Substitutions in a minibinder against a RimI-like enzyme from Microbulbifer

The site on this target, a ribosomal protein S18 acetylase RimI-like enzyme from Microbulbifer, poses a problem of mixed chemistry. It consists mostly of strands in which acidic and basic side chains lie among nonpolar ones, so a binder must cover hydrophobic surface while accommodating charges of both signs. All structures and binding outcomes here are computed predictions, not measurements.

Target sequence: MIRAVCGDDWDVLEQLWLKVVCDAHPSVPRSYWEGQSDYFRESCLQGKTAWVYQDSESREITGFVALGGDDQLATLFVAPWARDRGAGSALMAHAKQGRALLWVVVLEENLLARYFCQKHHFVEVDREACGETGQNRLLMEFRCE

Starting binder, a minibinder of 77 residues: RSITLEEAERLYRQILANAEPPDPRGPRRAEARFGGRPATIRIFNPNNPEKLARILAHAFGLDEEEVAELLRKIKAQ

The two are predicted to dock like this:
Amino acid sequence: MIRAVCGDDWDVLEQLWLKVVCDAHPSVPRSYWEGQSDYFRESCLQGKTAWVYQDSESREITGFVALGGDDQLATLFVAPWARDRGAGSALMAHAKQGRALLWVVVLEENLLARYFCQKHHFVEVDREACGETGQNRLLMEFRCE
Amino acid sequence: RSITLEEAERLYRQILANAEPPDPRGPRRAEARFGGRPATIRIFNPNNPEKLARILAHAFGLDEEEVAELLRKIKAQ
Repeated sequence: MIRAVCGDDWDVLEQLWLKVVCDAHPSVPRSYWEGQSDYFRESCLQGKTAWVYQDSESREITGFVALGGDDQLATLFVAPWARDRGAGSALMAHAKQGRALLWVVVLEENLLARYFCQKHHFVEVDREACGETGQNRLLMEFRCE
Repeated sequence: RSITLEEAERLYRQILANAEPPDPRGPRRAEARFGGRPATIRIFNPNNPEKLARILAHAFGLDEEEVAELLRKIKAQ
């Protein structure tokens, strides 16, 4: 079930986010992502368009999507133990509603995110070296025809 | 859909003139118009003809290599 994020979700979402992002980026130290925690909180949970996927049986929050300004897919993640249950596809479909364009920046090594975006009709349109992480960052776009 | 050198030059100049400043957090945003249709373009470096051609082809339904050849010609001037 997809619902709007609420303030009580914050601690659970931050812990889940940190786990997922660290697992997806083995070459980037955990401390880098811990330093992004305030940014994650500000950009994704406060005054933003954001939703959670909550499992109807366990009531566990297993996924999250947040949209930033100017058609940005700011983040979308799914708990590793819940990936094969359609949460990612449901969150992506929800994010695409009413939008002609979505864009996202993903790091080169995050193969799961790159494949997921390609599956959902995002195309890599640019890439650039990122000094902070030592790898390329990829710009991927979805355009509704 | 085909594009002329004149049209490619107008499009290129629109993007360079309208590109927002570099942003360390994400790509630069620019507004562009082709054939009366507007599109928002996002790109890290608009001065790279191959990358710009890919984005314009995606945004406007153009042939990527045709646009790239024209942009390379324009930049060489």

Each variant is made from the running best and compared with it. Substitutions always refer to the binder.

Variant 1 combines F44N, K51R and R54F. Loop residue F44 lies against target D126, R127, E128, R137 and L139, with a backbone hydrogen bond to D126. In helix 2, K51 contacts target D126 near the like-charged R127, while R54 rests on target V125 and hydrogen-bonds to the E124 backbone. Computed against the starting design, the set is strongly negative for binding. No reliable complex emerges. Losing the broad phenyl surface at 44 is a plausible cause, although the other substitutions may contribute.

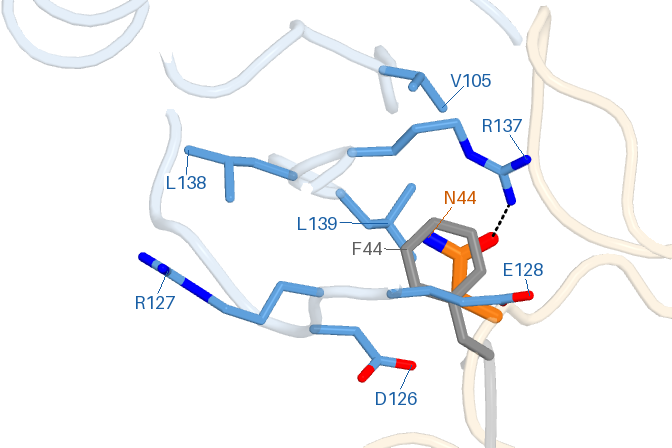
F44N beside target D126, R127, E128, R137 and L139, with the old side chain gray, the new one orange and target residues blue. Here and below, any dashes link polar atoms that lie close in one sampled model; only those that persist from model to model count as bonds in the text.

Variant 2 combines R25N, I43T and R54F. Loop residue R25 rests on target Y39, I43 in strand 2 grazes target D126 and L139, and R54 contacts target E124 and V125. The variant is flagged as probably looser than the running best. Its placement on the target is uncertain. Asparagine may be too short to replace arginine against a tyrosine ring, and phenylalanine lacks a side-chain donor for the E124 backbone.

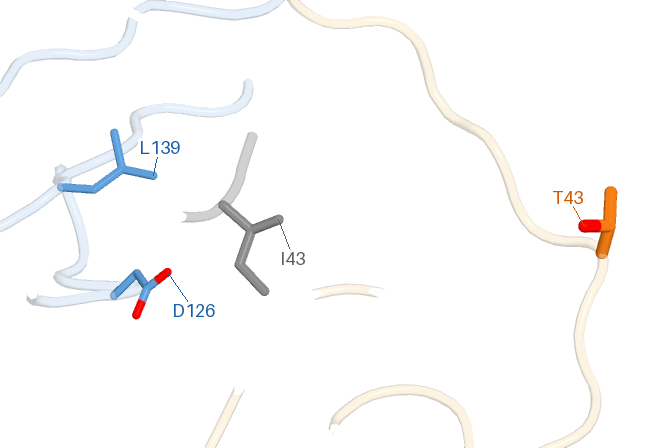
I43T near target D126 and L139, with the variant overlaid on the earlier design's pose.

Variant 3 combines K51G and I55S in helix 2. K51 sits between the opposite charges of target D126 and R127, and I55 contacts target V125. Following these substitutions, predicted binding is greatly enhanced, and the variant becomes the running best. G51 only skims target V125 and D126, while S55 still meets V125. Binder F44 gains contact with target L138, and binder R42 stops resting against target D70. Removing the lysine may relieve repulsion from R127, and smaller side chains may let the helix settle more easily, but neither substitution is tested alone.

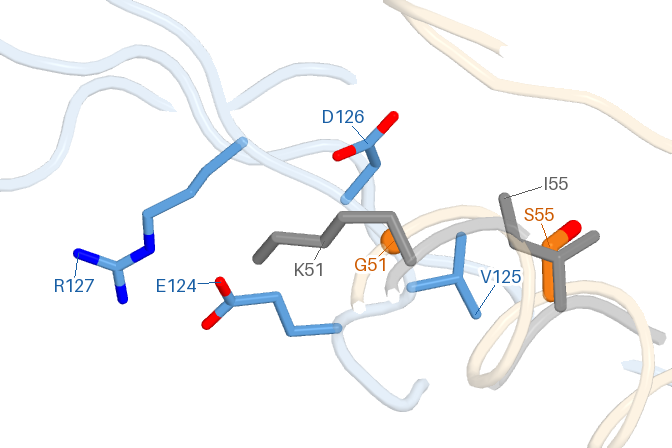
K51G and I55S beside target E124, V125, D126 and R127.

Variant 4 combines A17K, D23P and T40V. A17 in helix 1 has no lasting target contact, loop residue D23 brushes target R137, and T40 in strand 2 makes a backbone hydrogen bond to target R143. The set renders the binder more potent in prediction and joins K51G and I55S in the running best. V40 keeps the backbone bond, while K17 and P23 stay clear of the target. The backbone bond to target R137 shifts from binder P24 to R25. Binder R42 again rests against target D70, binder R29 loses its salt bridge to D70, and binder F44 leaves target L138. The benefit may be indirect, since proline restricts a loop and valine suits a strand.

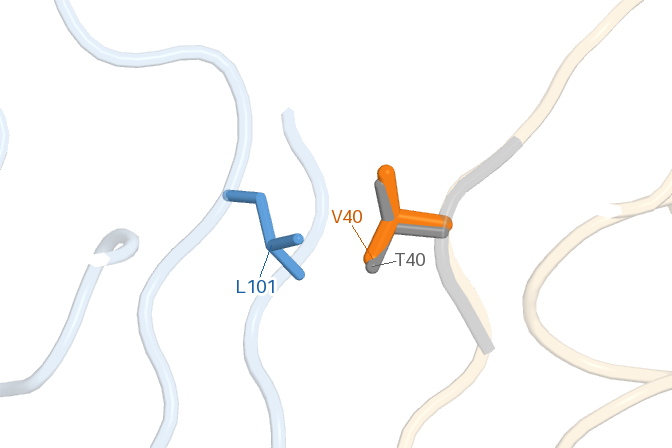
T40V near target L101.

Variant 5 combines G26H, I43Y and E69R. Loop residue G26 lightly touches target R137, I43 grazes target D126 and L139, and E69 in helix 3 lies away from the interface. In silico, affinity declines sharply relative to the running best. The binder adopts a different pose, with H26 against target Y39 and making a backbone hydrogen bond to target R137. Neither Y43 nor R69 engages the target. The added bulk at 26 or 43 may be incompatible with the earlier arrangement.

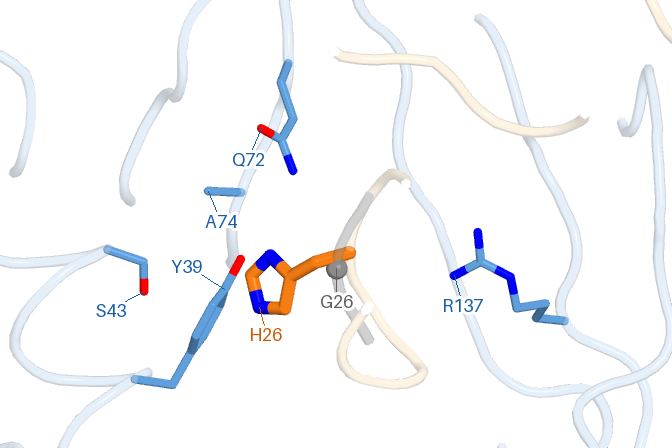
G26H near target Y39, Q72 and R137, with the old binder overlaid on the new pose.

Variant 6 combines E20R, A39S and I41V. Loop residue E20 makes no persistent target contact, and A39 and I41 in strand 2 only brush target R143. Against the running best, the set likely loses on binding. None of the new residues holds a target contact. Binder R42 trades its packing against target D70 for a salt bridge, binder F44 reaches target L138, and binder A59 loses target R143. These mixed shifts do not clearly explain the result.

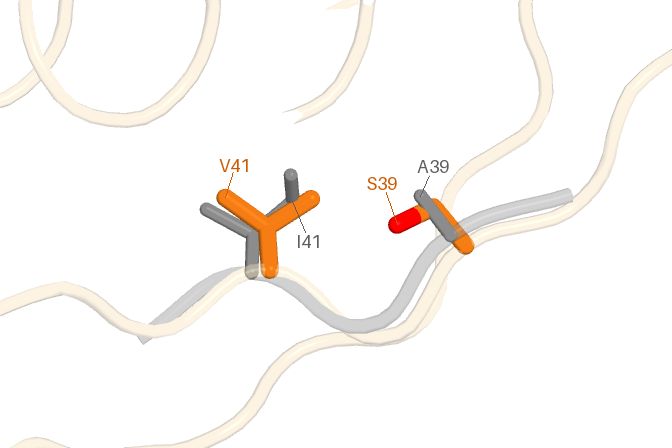
A39S and I41V, with the old binder overlaid on the new pose and no target residue near enough to draw.

Variant 7 combines R42F and R54L. R42, in strand 2, lies against target D70 and W103, hydrogen-bonds to the D70 backbone and forms a salt bridge with target D71. R54 rests on target V125. Computed against the running best, the pair is strongly negative for binding. The model cannot place the binder reliably. Phenylalanine could cover a tryptophan, but it offers the acidic loop neither charge nor a side-chain hydrogen bond, which may account for much of the loss.

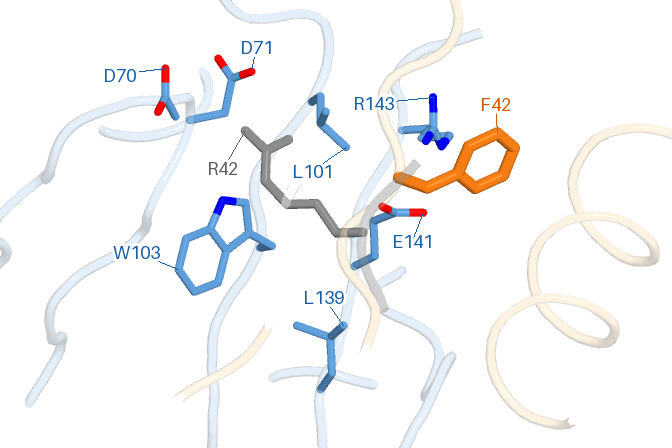
R42F among target D70, D71 and W103, with the variant overlaid on the earlier design's pose.

Variant 8 combines R42Q, I43M and S55N. R42 spans target D70, D71 and W103, I43 is marginal to target D126 and L139, and S55 meets target V125. The variant is flagged as probably much looser than the running best. No dependable binding geometry results. Glutamine can donate hydrogen bonds but is shorter than arginine and neutral, suggesting that polarity alone may not suffice at 42.

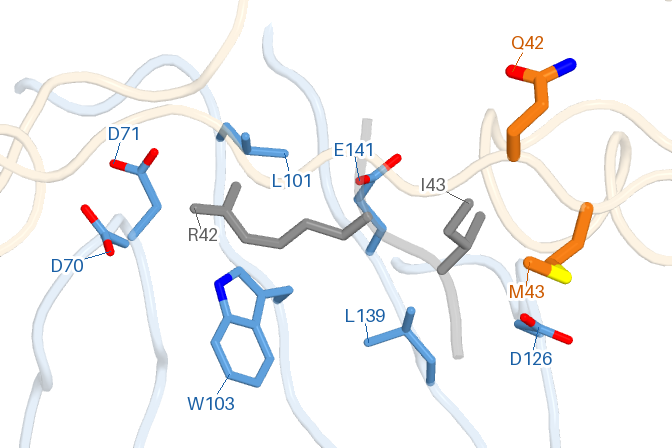
R42Q and I43M near target D70, D71, W103, D126 and L139, with the variant overlaid on the earlier design's pose.

Variant 9 combines I41A, R42Q and F44V. I41 brushes target R143, R42 engages the acidic loop and W103 of the target, and F44 covers target V105, D126 to E128, R137 and L139. Following these substitutions, predicted binding is greatly reduced. The complex is poorly defined. Valine is hydrophobic but probably too small to replace the ring at 44, and the salt bridge at 42 is forfeited simultaneously.

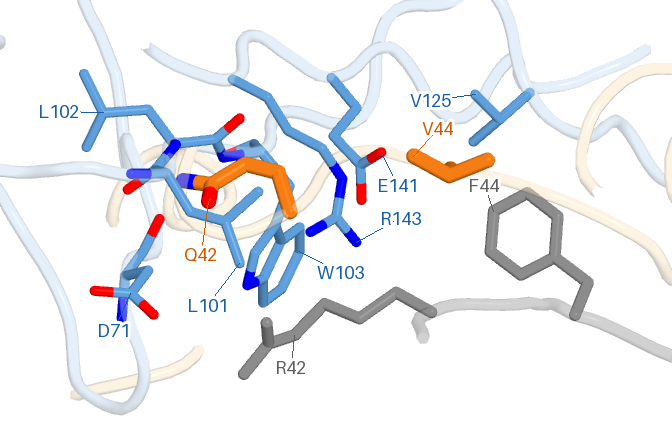
F44V and R42Q with target D71, L101, W103 and V125, the variant overlaid on the earlier design's pose.

Variant 10 combines V40L, I41H and R42E along strand 2. V40 bonds through its backbone to target R143, I41 skims that residue, and R42 pairs with target D71. The set renders the binder far less potent in prediction. Its position on the target is unresolved. In the earlier pose, glutamate at 42 would face target D70 and D71, so charge repulsion is a reasonable explanation.

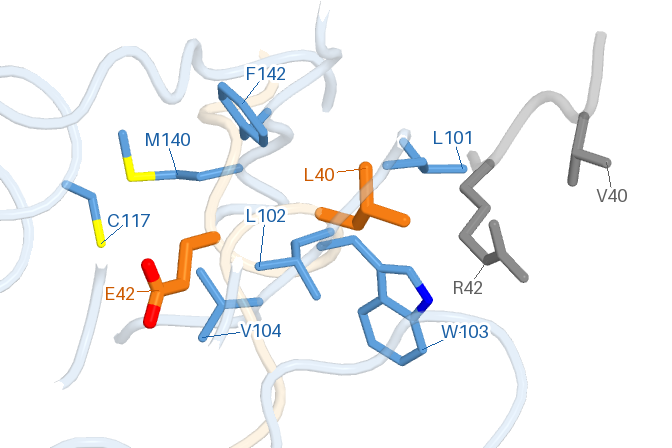
R42E and V40L with target L101, W103 and F142, the variant overlaid on the earlier design's pose.

Variant 11 combines R42F, F44N and N45H. R42 contacts target D70, D71 and W103, F44 covers the patch around target L139, and both F44 and its loop neighbor N45 make backbone hydrogen bonds to target D126. In silico, affinity falls far below that of the running best. F42 lies against target L101, W103 and E141, while binder R29 takes over the bonds to target D70 and D71. N44 retains only target D126, and H45 loses its backbone bond. Binder R25 also loses its hydrogen bonds to target Q36 and R137, and binder S55 leaves target V125. The substitute contacts apparently cannot offset these losses.

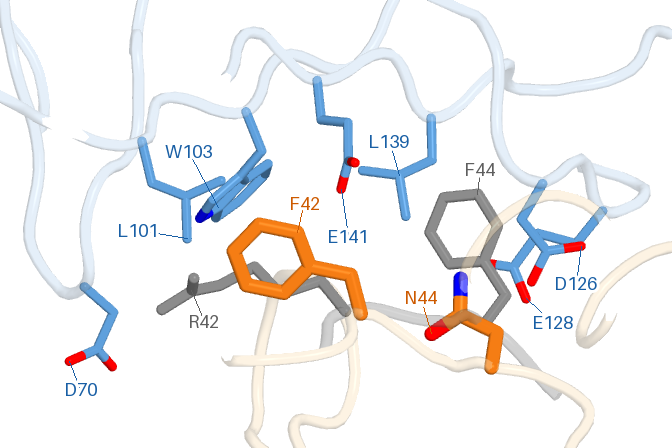
R42F and F44N among target D70, L101, W103, D126, L139 and E141.

Variant 12 combines G26H and I43Y, this time without E69R. G26 skims target R137, and I43 skims target D126 and L139. Against the running best, the pair likely loses on binding by a wide margin. H26 reaches target W103 and Y43 remains marginal, while binder R25, R42 and H58 lose their packing against target Y39, D70 and F142, respectively. A large loss therefore does not require E69R. Either new ring could be displacing established contacts.

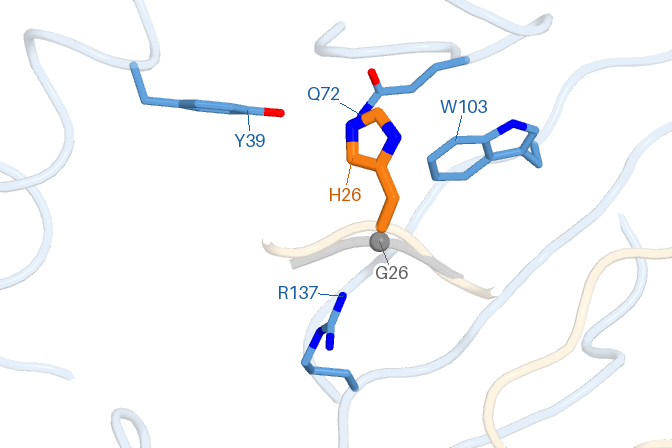
G26H near target Y39, Q72, W103 and R137.

Variant 13 combines R42I and A59I. R42 engages target D70, D71 and W103, and A59 in helix 2 sits against target R143. Computed against the running best, the pair is strongly negative for binding. No trustworthy pose is obtained. Isoleucine, like every replacement tried at 42, lacks the positive charge that complements the acidic loop, and at 59 it may crowd R143.

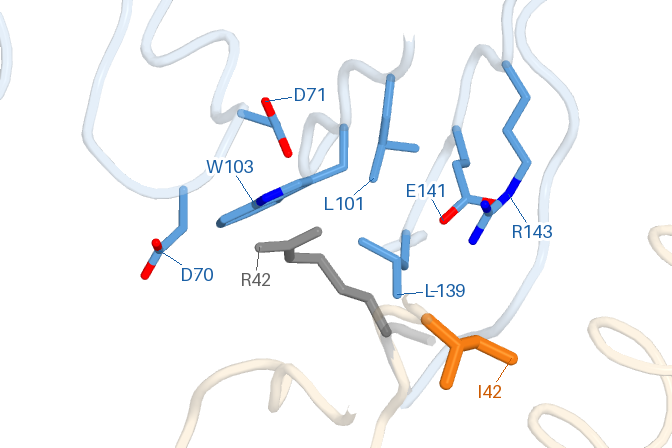
R42I among target D70, D71 and W103, with the variant overlaid on the earlier design's pose.

Variant 14 combines R25I and R54N. R25 rests on target Y39, hydrogen-bonds to target Q36 and makes a backbone bond to target R137, while R54 contacts target V125. The variant is flagged as probably looser than the running best. I25 retains only a glancing contact with target R137, whereas N54 still meets V125. The contacts point toward position 25, where both replacements tried lack the reach of arginine.

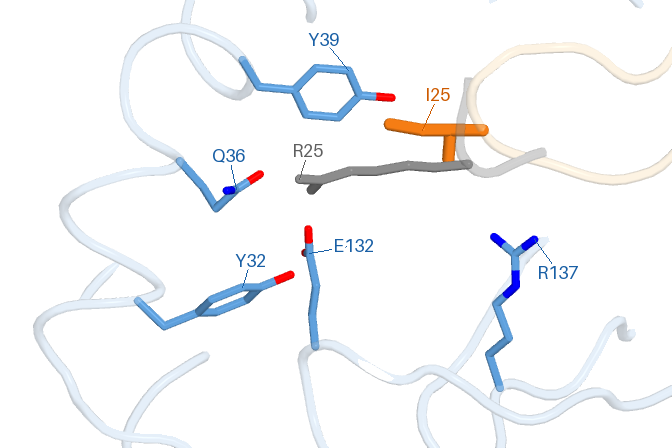
R25I near target Q36, Y39 and R137.

Variant 15 combines I43R, S55M and A59Q. I43 grazes target D126 and L139, and the small S55 and A59 sit against target V125 and R143, respectively. Following these substitutions, predicted binding is greatly reduced. The binder finds no well-defined position. Longer side chains may hold helix 2 away from the target strands, although arginine at 43 could also be disruptive.

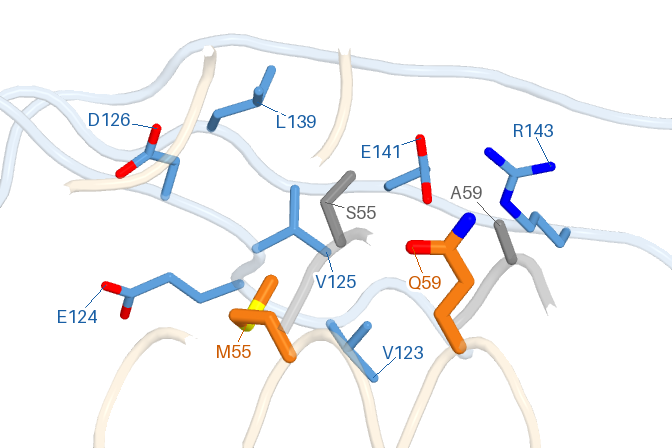
A59Q and S55M near target V123, V125, E141 and R143, with the variant overlaid on the earlier design's pose.

Variant 16 combines G26A, R29H and S55A. G26 brushes target R137, R29 in strand 1 brushes target D70, and S55 contacts target V125. The set renders the binder far less potent in prediction. A26 and H29 have no lasting target contact, and A55 only grazes V125. These small contact changes explain the size of the loss poorly. One possibility, consistent with the G26H variants, is that the loop needs the backbone freedom of glycine.

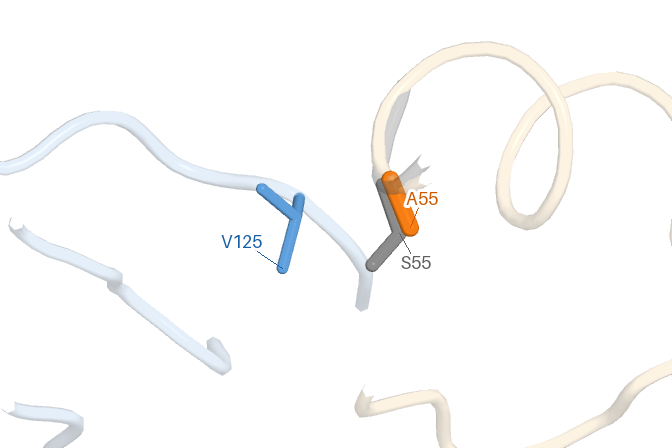
S55A beside target V125.

The overall best is variant 4, which carries A17K, D23P, T40V, K51G and I55S. Its interface is modeled with confidence, and it is predicted to bind far better than the starting design.

Final sequence: RSITLEEAERLYRQILKNAEPPPPRGPRRAEARFGGRPAVIRIFNPNNPEGLARSLAHAFGLDEEEVAELLRKIKAQ

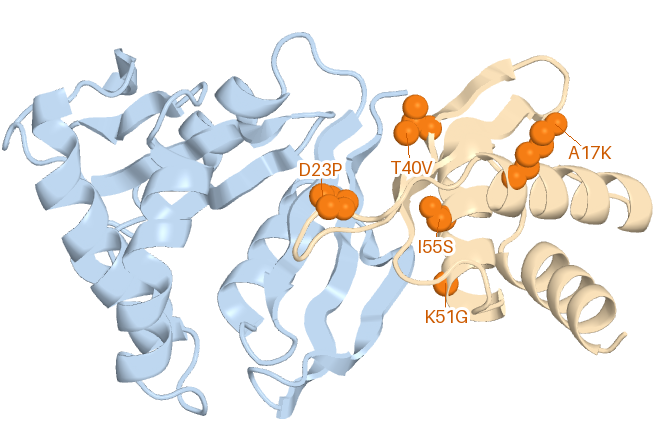
The final complex, with the target pale blue, the binder pale orange and side chains that differ from the start as orange spheres.

Because substitutions are always tested in groups, preferences at single positions remain inferences. The predictions favor arginine at binder position 42, serving both the target's D70–D71 loop and W103, and a large hydrophobic ring at 44, covering target V105, D126 to E128, R137 and L139. They also favor a long, hydrogen-bonding arginine at 25 for target Q36 and Y39, followed by glycine at 26. Binder P27 against target W103 and L139, and binder H58 against target V123, V125 and E141 to R143, are central contacts but are never varied. Backbone bonds from binder 25 to target R137, from 40 to R143, and from 44 and 45 to D126 complete the interface.

Along helix 2, the predictions favor glycine at 51 together with serine at 55, while retaining R54 and A59. Smallness alone is no guarantee, since the variant with alanine at 55 fares poorly. The changes to avoid in these models are a neutral or acidic residue at 42, a smaller one at 25 or 44, added bulk at 26, 55 or 59, and probably a positive charge at 51 beside target R127. Isoleucines 41 and 43 scarcely reach the target, yet every variant replacing either is predicted to bind less well, so they are best retained.